# A minibinder against a mycobacterial NlpC/P60 domain

How does a helical binder grip a site made mostly of loops, where aromatic rings sit among serines, aspartates and backbone groups? It has to cover hydrophobic surface without stranding the polar atoms alongside. That is the problem posed by this NlpC/P60 domain-containing protein from Mycobacteriaceae. Every structure and effect described here is computed rather than measured.

Target sequence: MAPEAPGGGGGGAATAVQAALTQVGTPYVWGGAAPGGFDCSGLVMWAFHQAGINLPHSSQAQANGGQPVALSDLQPGDVLTFYSDASHSGIYVGDGMMIHSSTYGQPVRVVPMTSSGPIHNARRY

Starting binder, 87 residues: MSEARRRRLLADLIRYHNLMGQFLIEQGRMTPEVSEAGNRFIQSVLRAHDREDLRRILALIDAFDRQYPQLHPYLEKMRRAVEEAMQ

Predicted starting complex, target first:
Amino acid sequence: MAPEAPGGGGGGAATAVQAALTQVGTPYVWGGAAPGGFDCSGLVMWAFHQAGINLPHSSQAQANGGQPVALSDLQPGDVLTFYSDASHSGIYVGDGMMIHSSTYGQPVRVVPMTSSGPIHNARRY
Amino acid sequence: MSEARRRRLLADLIRYHNLMGQFLIEQGRMTPEVSEAGNRFIQSVLRAHDREDLRRILALIDAFDRQYPQLHPYLEKMRRAVEEAMQ
Repeated sequence: MAPEAPGGGGGGAATAVQAALTQVGTPYVWGGAAPGGFDCSGLVMWAFHQAGINLPHSSQAQANGGQPVALSDLQPGDVLTFYSDASHSGIYVGDGMMIHSSTYGQPVRVVPMTSSGPIHNARRY
Repeated sequence: MSEARRRRLLADLIRYHNLMGQFLIEQGRMTPEVSEAGNRFIQSVLRAHDREDLRRILALIDAFDRQYPQLHPYLEKMRRAVEEAMQ
């Protein structure tokens, strides 16, 4: 995948996106945060860890870190959270799409960002 | 139960399940055994169709509540959602 020019001047976001994309097909595991099985925030945490960026294993905490991003300004690597309680998270990959680990029986996959419920916010790490 | 009502119930139960997992991780209490139990629970939720399935989910909620009393606030939200869907 060709590098993009993400905000904050970094290959960190591109590295996180590429890491997450290697995990398409990985099963959902409650509490999972490593290849072989992820929950939603575990995938996000693991992907950013590959870029040297340490995120908490919590979608609620992921909704509060980094810098806020308007939805009109999304770039690949931005972390999306969902529902008013920020109970779900994924990684924006461009073109209105995100990668996430949603629930049991649904492997890591790229889906429209609008398919997981109301968006809570977007954060750039 | 209508399909729309079922989808709303399942979405709520999945959300509360996610929050329970994050709470256990934060408390240092997410073990492989707990993870497997939670996966079995959500599998039962995703397969639910009728009132008998919802009764089984209530029994699973009760079992989790007995085993993991620290999850009670999340399990109570789940119980209320299931009971409302059964009315």

The binder meets the target mainly through helices 1 and 2 and the loop between them. Each mutant is built on, and compared with, the best design so far: the incumbent.

## Helix 1 and the target's aspartates

Engineered into the incumbent, R15Y and L24V are predicted to loosen binding greatly. The binder's Arg15 normally forms a salt bridge with target Asp85 and lies against Tyr83 and Ser87, while Leu24 rests on target Trp30. The mutant cannot be placed reliably, so the lost charge and the shorter side chain both remain suspects.

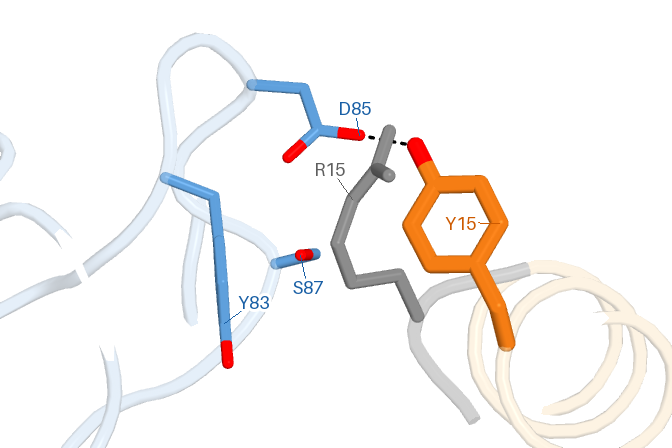
R15Y beside target Tyr83, Asp85 and Ser87, with the old side chain gray, the new one orange and target residues blue. In every panel, a dashed line is a polar contact in that particular model; only those that persist from model to model count as bonds in the text.

With G21K, predicted affinity is greatly diminished. The binder's Gly21 only grazes target Trp30, whereas lysine packs on that ring and on Asp39, with which it forms a salt bridge. The added contacts don't explain the loss, but glycine may let helix 1 approach more closely than a long side chain allows.

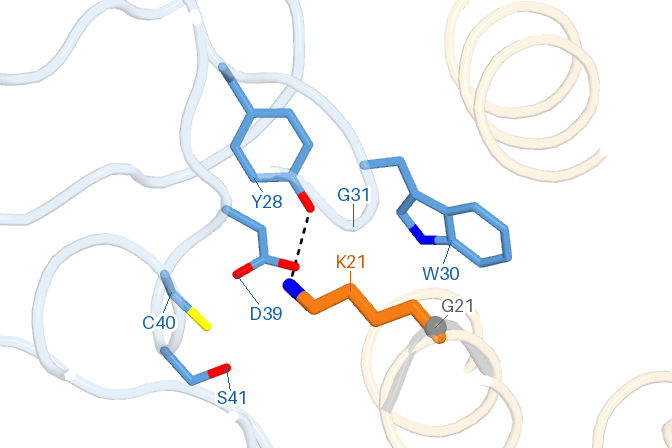
G21K with target Trp30, Asp39 and their neighbors.

Once R15Y is paired with V34Y, binding is expected to fall sharply. The salt bridge to target Asp85 is again removed, and a bulky ring replaces a helix 2 valine that just brushes target Trp30. No dependable pose emerges. R15Y is common to both mutants that behave this way, though neither isolates it.

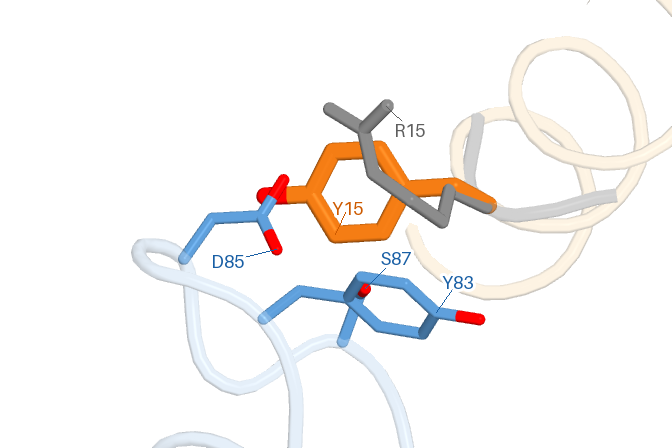
R15Y, laid onto the earlier design's pose, near target Tyr83, Asp85 and Ser87.

## Helix 1 along the serines and His57

Predicted affinity for the H17S and Q22N mutant goes down. Binder residue 17 keeps its backbone hydrogen bond to target Trp30 but stops packing on it. Gln22 hydrogen-bonds to target Ser41 and to both the side chain and backbone of Ser59; the shorter asparagine bonds to Ser59 and Gln60, giving up Ser41 and the backbone. Either loss of reach could be responsible.

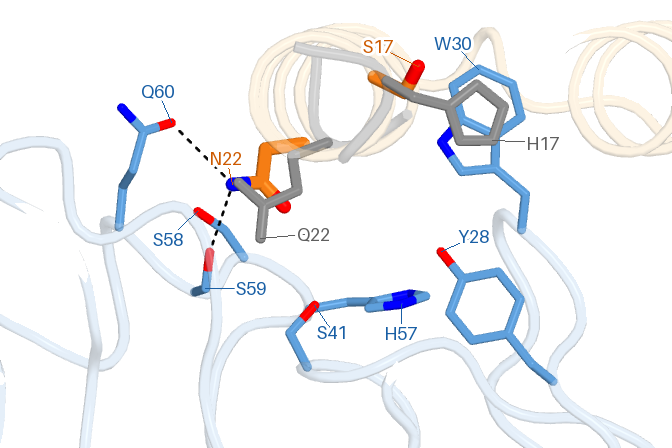
Q22N and H17S among target Trp30, Ser41, Ser58, Ser59 and Gln60.

Take N18T with I25T. Together they leave predicted binding about the same, and the incumbent stays. Thr18 loses the asparagine's hydrogen bonds to target Tyr28 and the Ser87 backbone, while Thr25 still packs on target His57. The binder's Asn39 also loses its bond to the target's Trp30 backbone, and Glu26 gains one to target Ser58. The lost bonds may be dispensable, or offset.

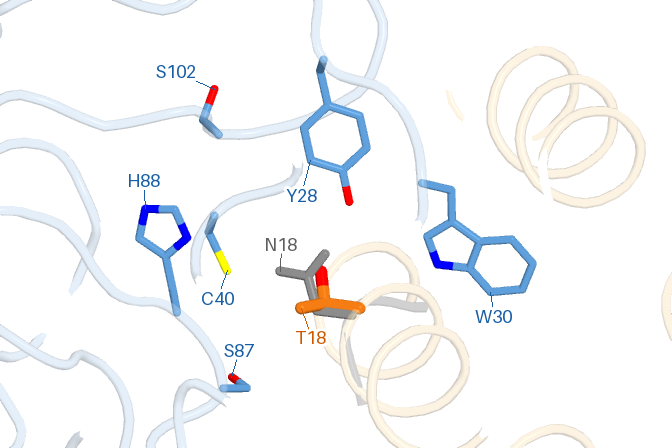
N18T near target Tyr28, Trp30, Cys40 and Ser87.

The modelled effect of I25N is unfavorable. Asparagine keeps the packing on target His57 and adds hydrogen bonds to it and to target Asp39, while the binder's Ile14 slips off target Thr103. An amide must shed water to make such bonds, and here they may not repay that cost.

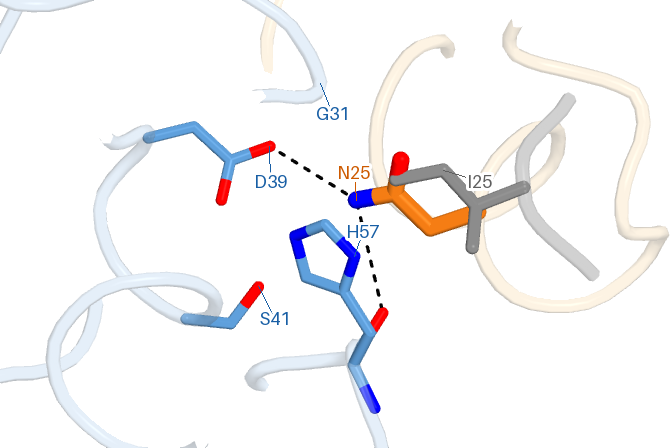
I25N beside target Asp39 and His57.

Introduced into the incumbent, L19M weakens predicted binding. The binder's Leu19 packs on both Gln60 and Ser87 of the target, but methionine keeps only Ser87. The branched leucine probably fills this space better than a flexible, unbranched chain.

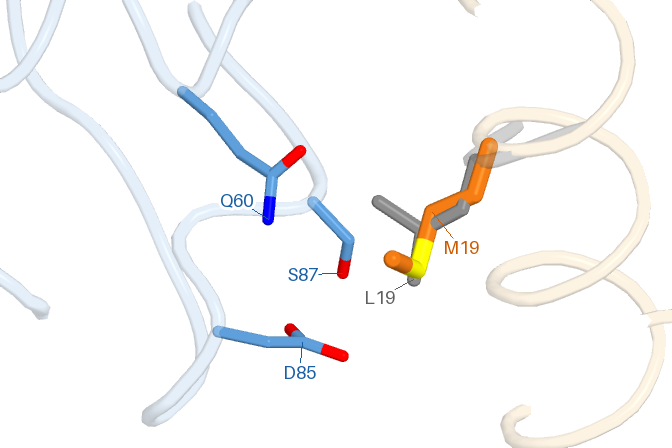
L19M with target Gln60, Asp85 and Ser87.

## The Thr103 and Tyr104 loop

For I14E with Y74R, computed affinity is diminished. Binder residue 14 still packs on target Thr103, but now brings a charge to a hydrophobic contact without gaining a hydrogen bond. Position 74, in helix 4, makes no lasting target contact with either side chain. The glutamate is the more direct suspect, though Y74R could disturb the binder's fold.

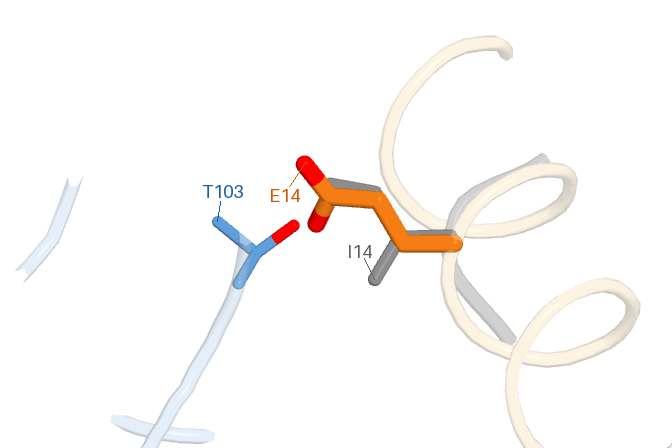
I14E against target Thr103.

When R15F and L46N are combined, binding is expected to decrease greatly. Phenylalanine cannot pair with target Asp85, and a polar amide replaces the helix 2 leucine that lies on target Tyr104. The complex is too uncertain to read new contacts from. Every aromatic replacement of Arg15 has ended this way, always alongside another mutation.

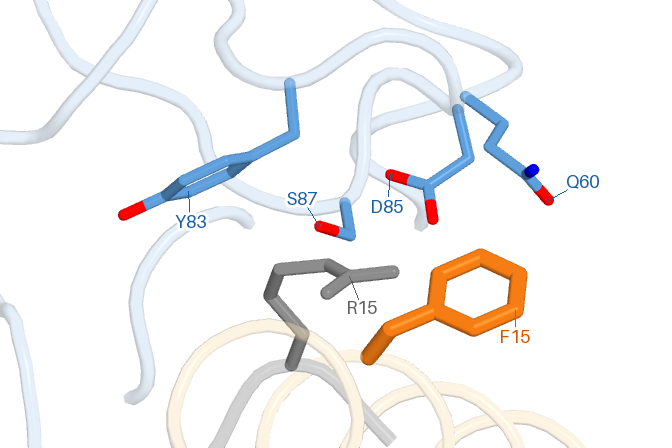
R15F near target Gln60, Tyr83, Asp85 and Ser87.

## Around the target's Trp30

Predicted affinity for the H17V and G38L mutant drops steeply. Val17 packs on target Trp30 but loses the backbone hydrogen bond, and Leu38 presses on a ring that the helix 2 glycine scarcely reached. The binder's Asn18 lets go of target Tyr28 and Ser87 for other partners, and Leu19 leaves target Gln60. This suggests that crowding around the tryptophan shifts helix 1, though either mutation could cause it.

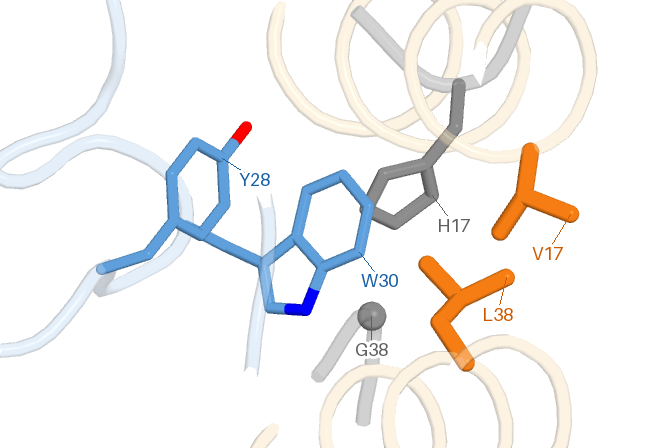
H17V and G38L beside target Tyr28 and Trp30.

Consider M30Q. It hurts predicted binding. The binder's Met30, in the connecting loop, covers target Trp30 and Gly31, while glutamine retains only Gly31. The side chains are similar in length, so methionine's hydrophobic character is probably what suits the indole.

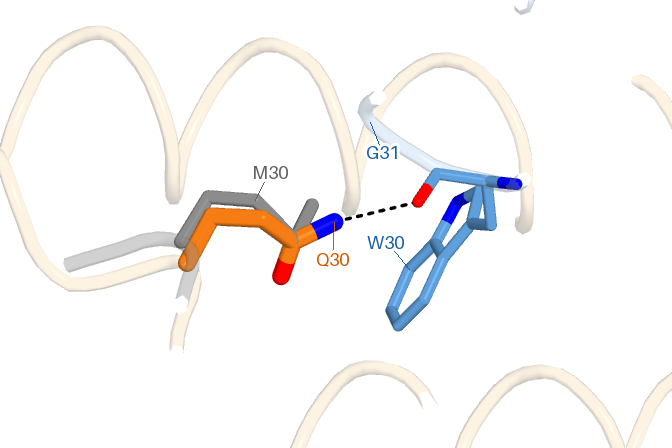
The binder's M30Q with target Trp30 and Gly31.

The modelled effect of A11E with H17M is favorable, and this mutant becomes the incumbent. Where alanine made no stable contact, Glu11 packs on and hydrogen-bonds to target Tyr83. Met17 preserves both the packing and the backbone hydrogen bond to target Trp30, unlike the earlier serine and valine. The binder's Val34 and Ile42 also settle onto that ring, although Ile14 leaves target Thr103. Neither mutation can claim the gain alone.

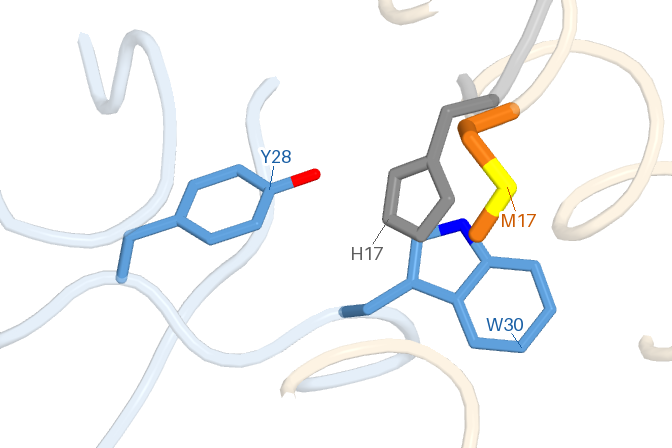
H17M beside target Tyr28 and Trp30.

## The end of helix 1, and helices 2 and 3

Built into the incumbent, I25V is predicted to tighten binding and is carried forward. Valine keeps target His57 and adds Gly31. Elsewhere in the binder, Gln22 trades a hydrogen bond to target Ser58 for one to Ser41, Ile42 reaches target Tyr28, and Phe64 meets target Trp30 as Val34 leaves it. Given the tolerated threonine and the poorer asparagine, a compact, beta-branched side chain seems to seat best here.

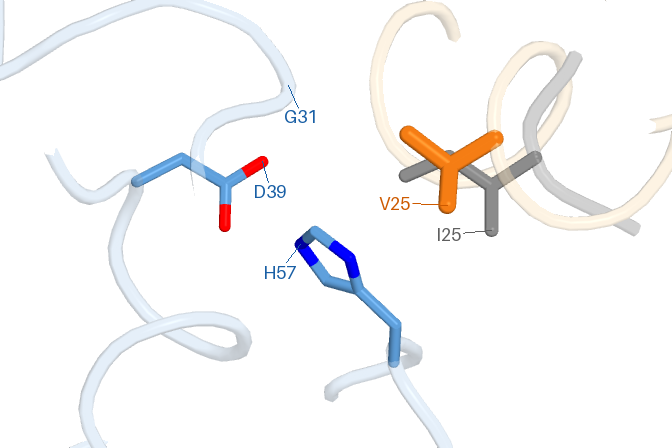
I25V with target Gly31, Asp39 and His57.

With R55E, predicted affinity is essentially retained, and the mutation is not kept. This helix 3 position has no persistent target contact before or after, which probably explains why reversing its charge matters so little.

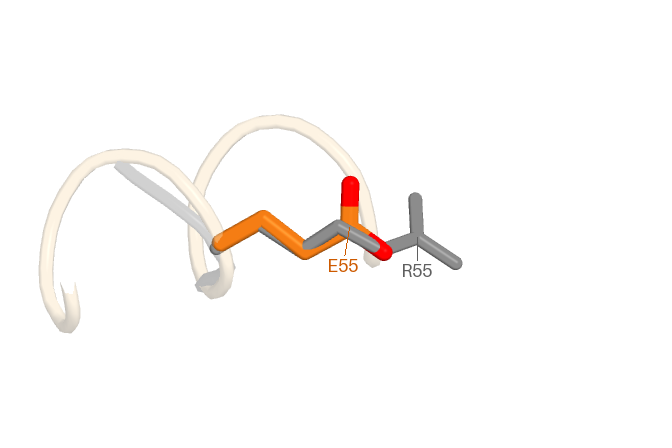
R55E, with no target residue close enough to be drawn.

Once G38D is introduced, binding is expected to fall far below the incumbent's. The binder's Gly38 sits just off target Trp30, and the aspartate mutant yields no trustworthy pose. The earlier leucine also accompanied a large loss, so lack of room is a plausible common cause, perhaps worsened here by charge.

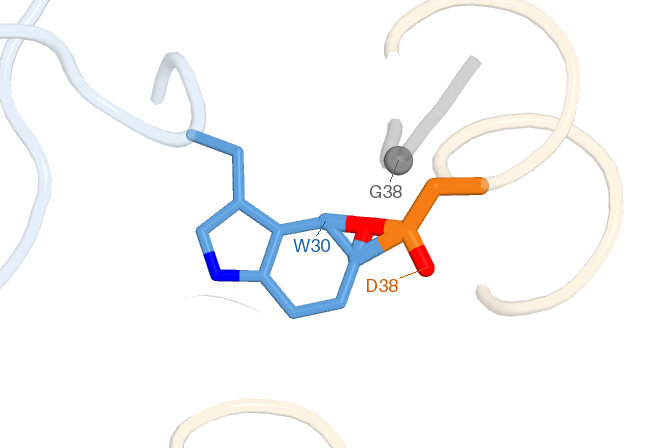
G38D next to target Trp30.

Predicted affinity for the M20A and N39M mutant goes up, making it the incumbent. Ala20 largely withdraws from target Trp30. In helix 2, Asn39 had hydrogen-bonded to the Trp30 backbone and touched Tyr104; Met39 gives up the bond and spreads across target Tyr28, Val29, Trp30 and Tyr104. The binder's Ile14 regains target Thr103, while Glu11 loses its hydrogen bond to target Tyr83. Filling the aromatic patch is an attractive explanation, but the alanine may contribute too.

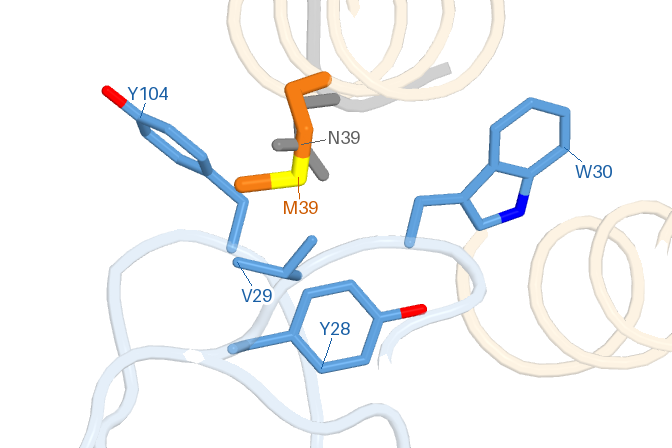
N39M among target Tyr28, Val29, Trp30 and Tyr104.

Now take E26D. It hardly changes predicted binding and is not adopted. The binder's Glu26 only skims target His57 and Ser58, and the shorter aspartate falls out of reach. Val25 also loses target Gly31, apparently at little cost.

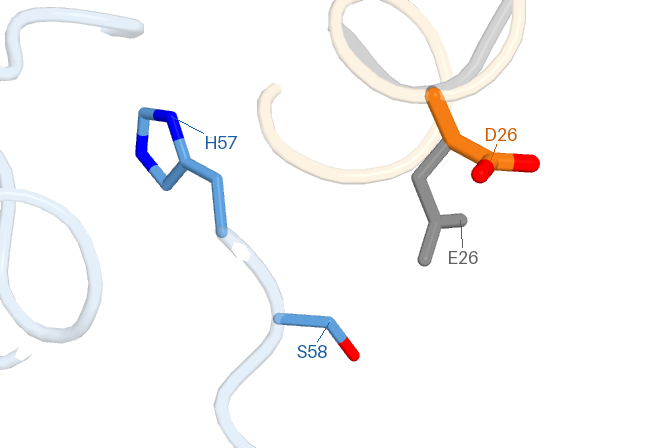
E26D near target His57 and Ser58.

## The whole interface

The best design carries A11E, H17M, M20A, I25V and N39M. It is predicted to bind far better than the start, with a confidently modelled interface.

Final binder: MSEARRRRLLEDLIRYMNLAGQFLVEQGRMTPEVSEAGMRFIQSVLRAHDREDLRRILALIDAFDRQYPQLHPYLEKMRRAVEEAMQ

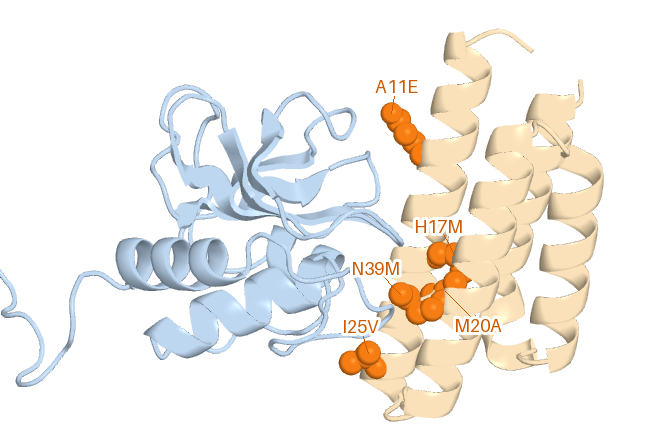
The final complex, with the target pale blue, the binder pale orange and side chains that differ from the start as orange spheres.

The predictions favor a close, hydrophobic cover for the target's aromatic loops. Around target Trp30, that means methionines at binder positions 17, 30 and 39, supported by Leu24, Ile42 and Phe64, with Ala20 accommodated. Met39, Ile42 and Leu46 lie against target Tyr104, and Gln43 hydrogen-bonds to it. Along helix 1, the favored residues are isoleucine at 14 on target Thr103, leucine at 19 between target Gln60 and Ser87, and valine at 25 on target His57.

The favored polar contacts are Arg15 paired with target Asp85, Glu11 against target Tyr83, and Gln22 reaching target Ser41 and Ser59, although these residues were only changed alongside others. Binder positions 26 and 55 appear forgiving.

The models argue against replacing the binder's Gly21 or Gly38, putting an aromatic ring in place of Arg15, or introducing an amide at 25 or 30. An extra hydrogen bond or salt bridge is no guarantee of better predicted binding at this site, where close fit appears to matter more.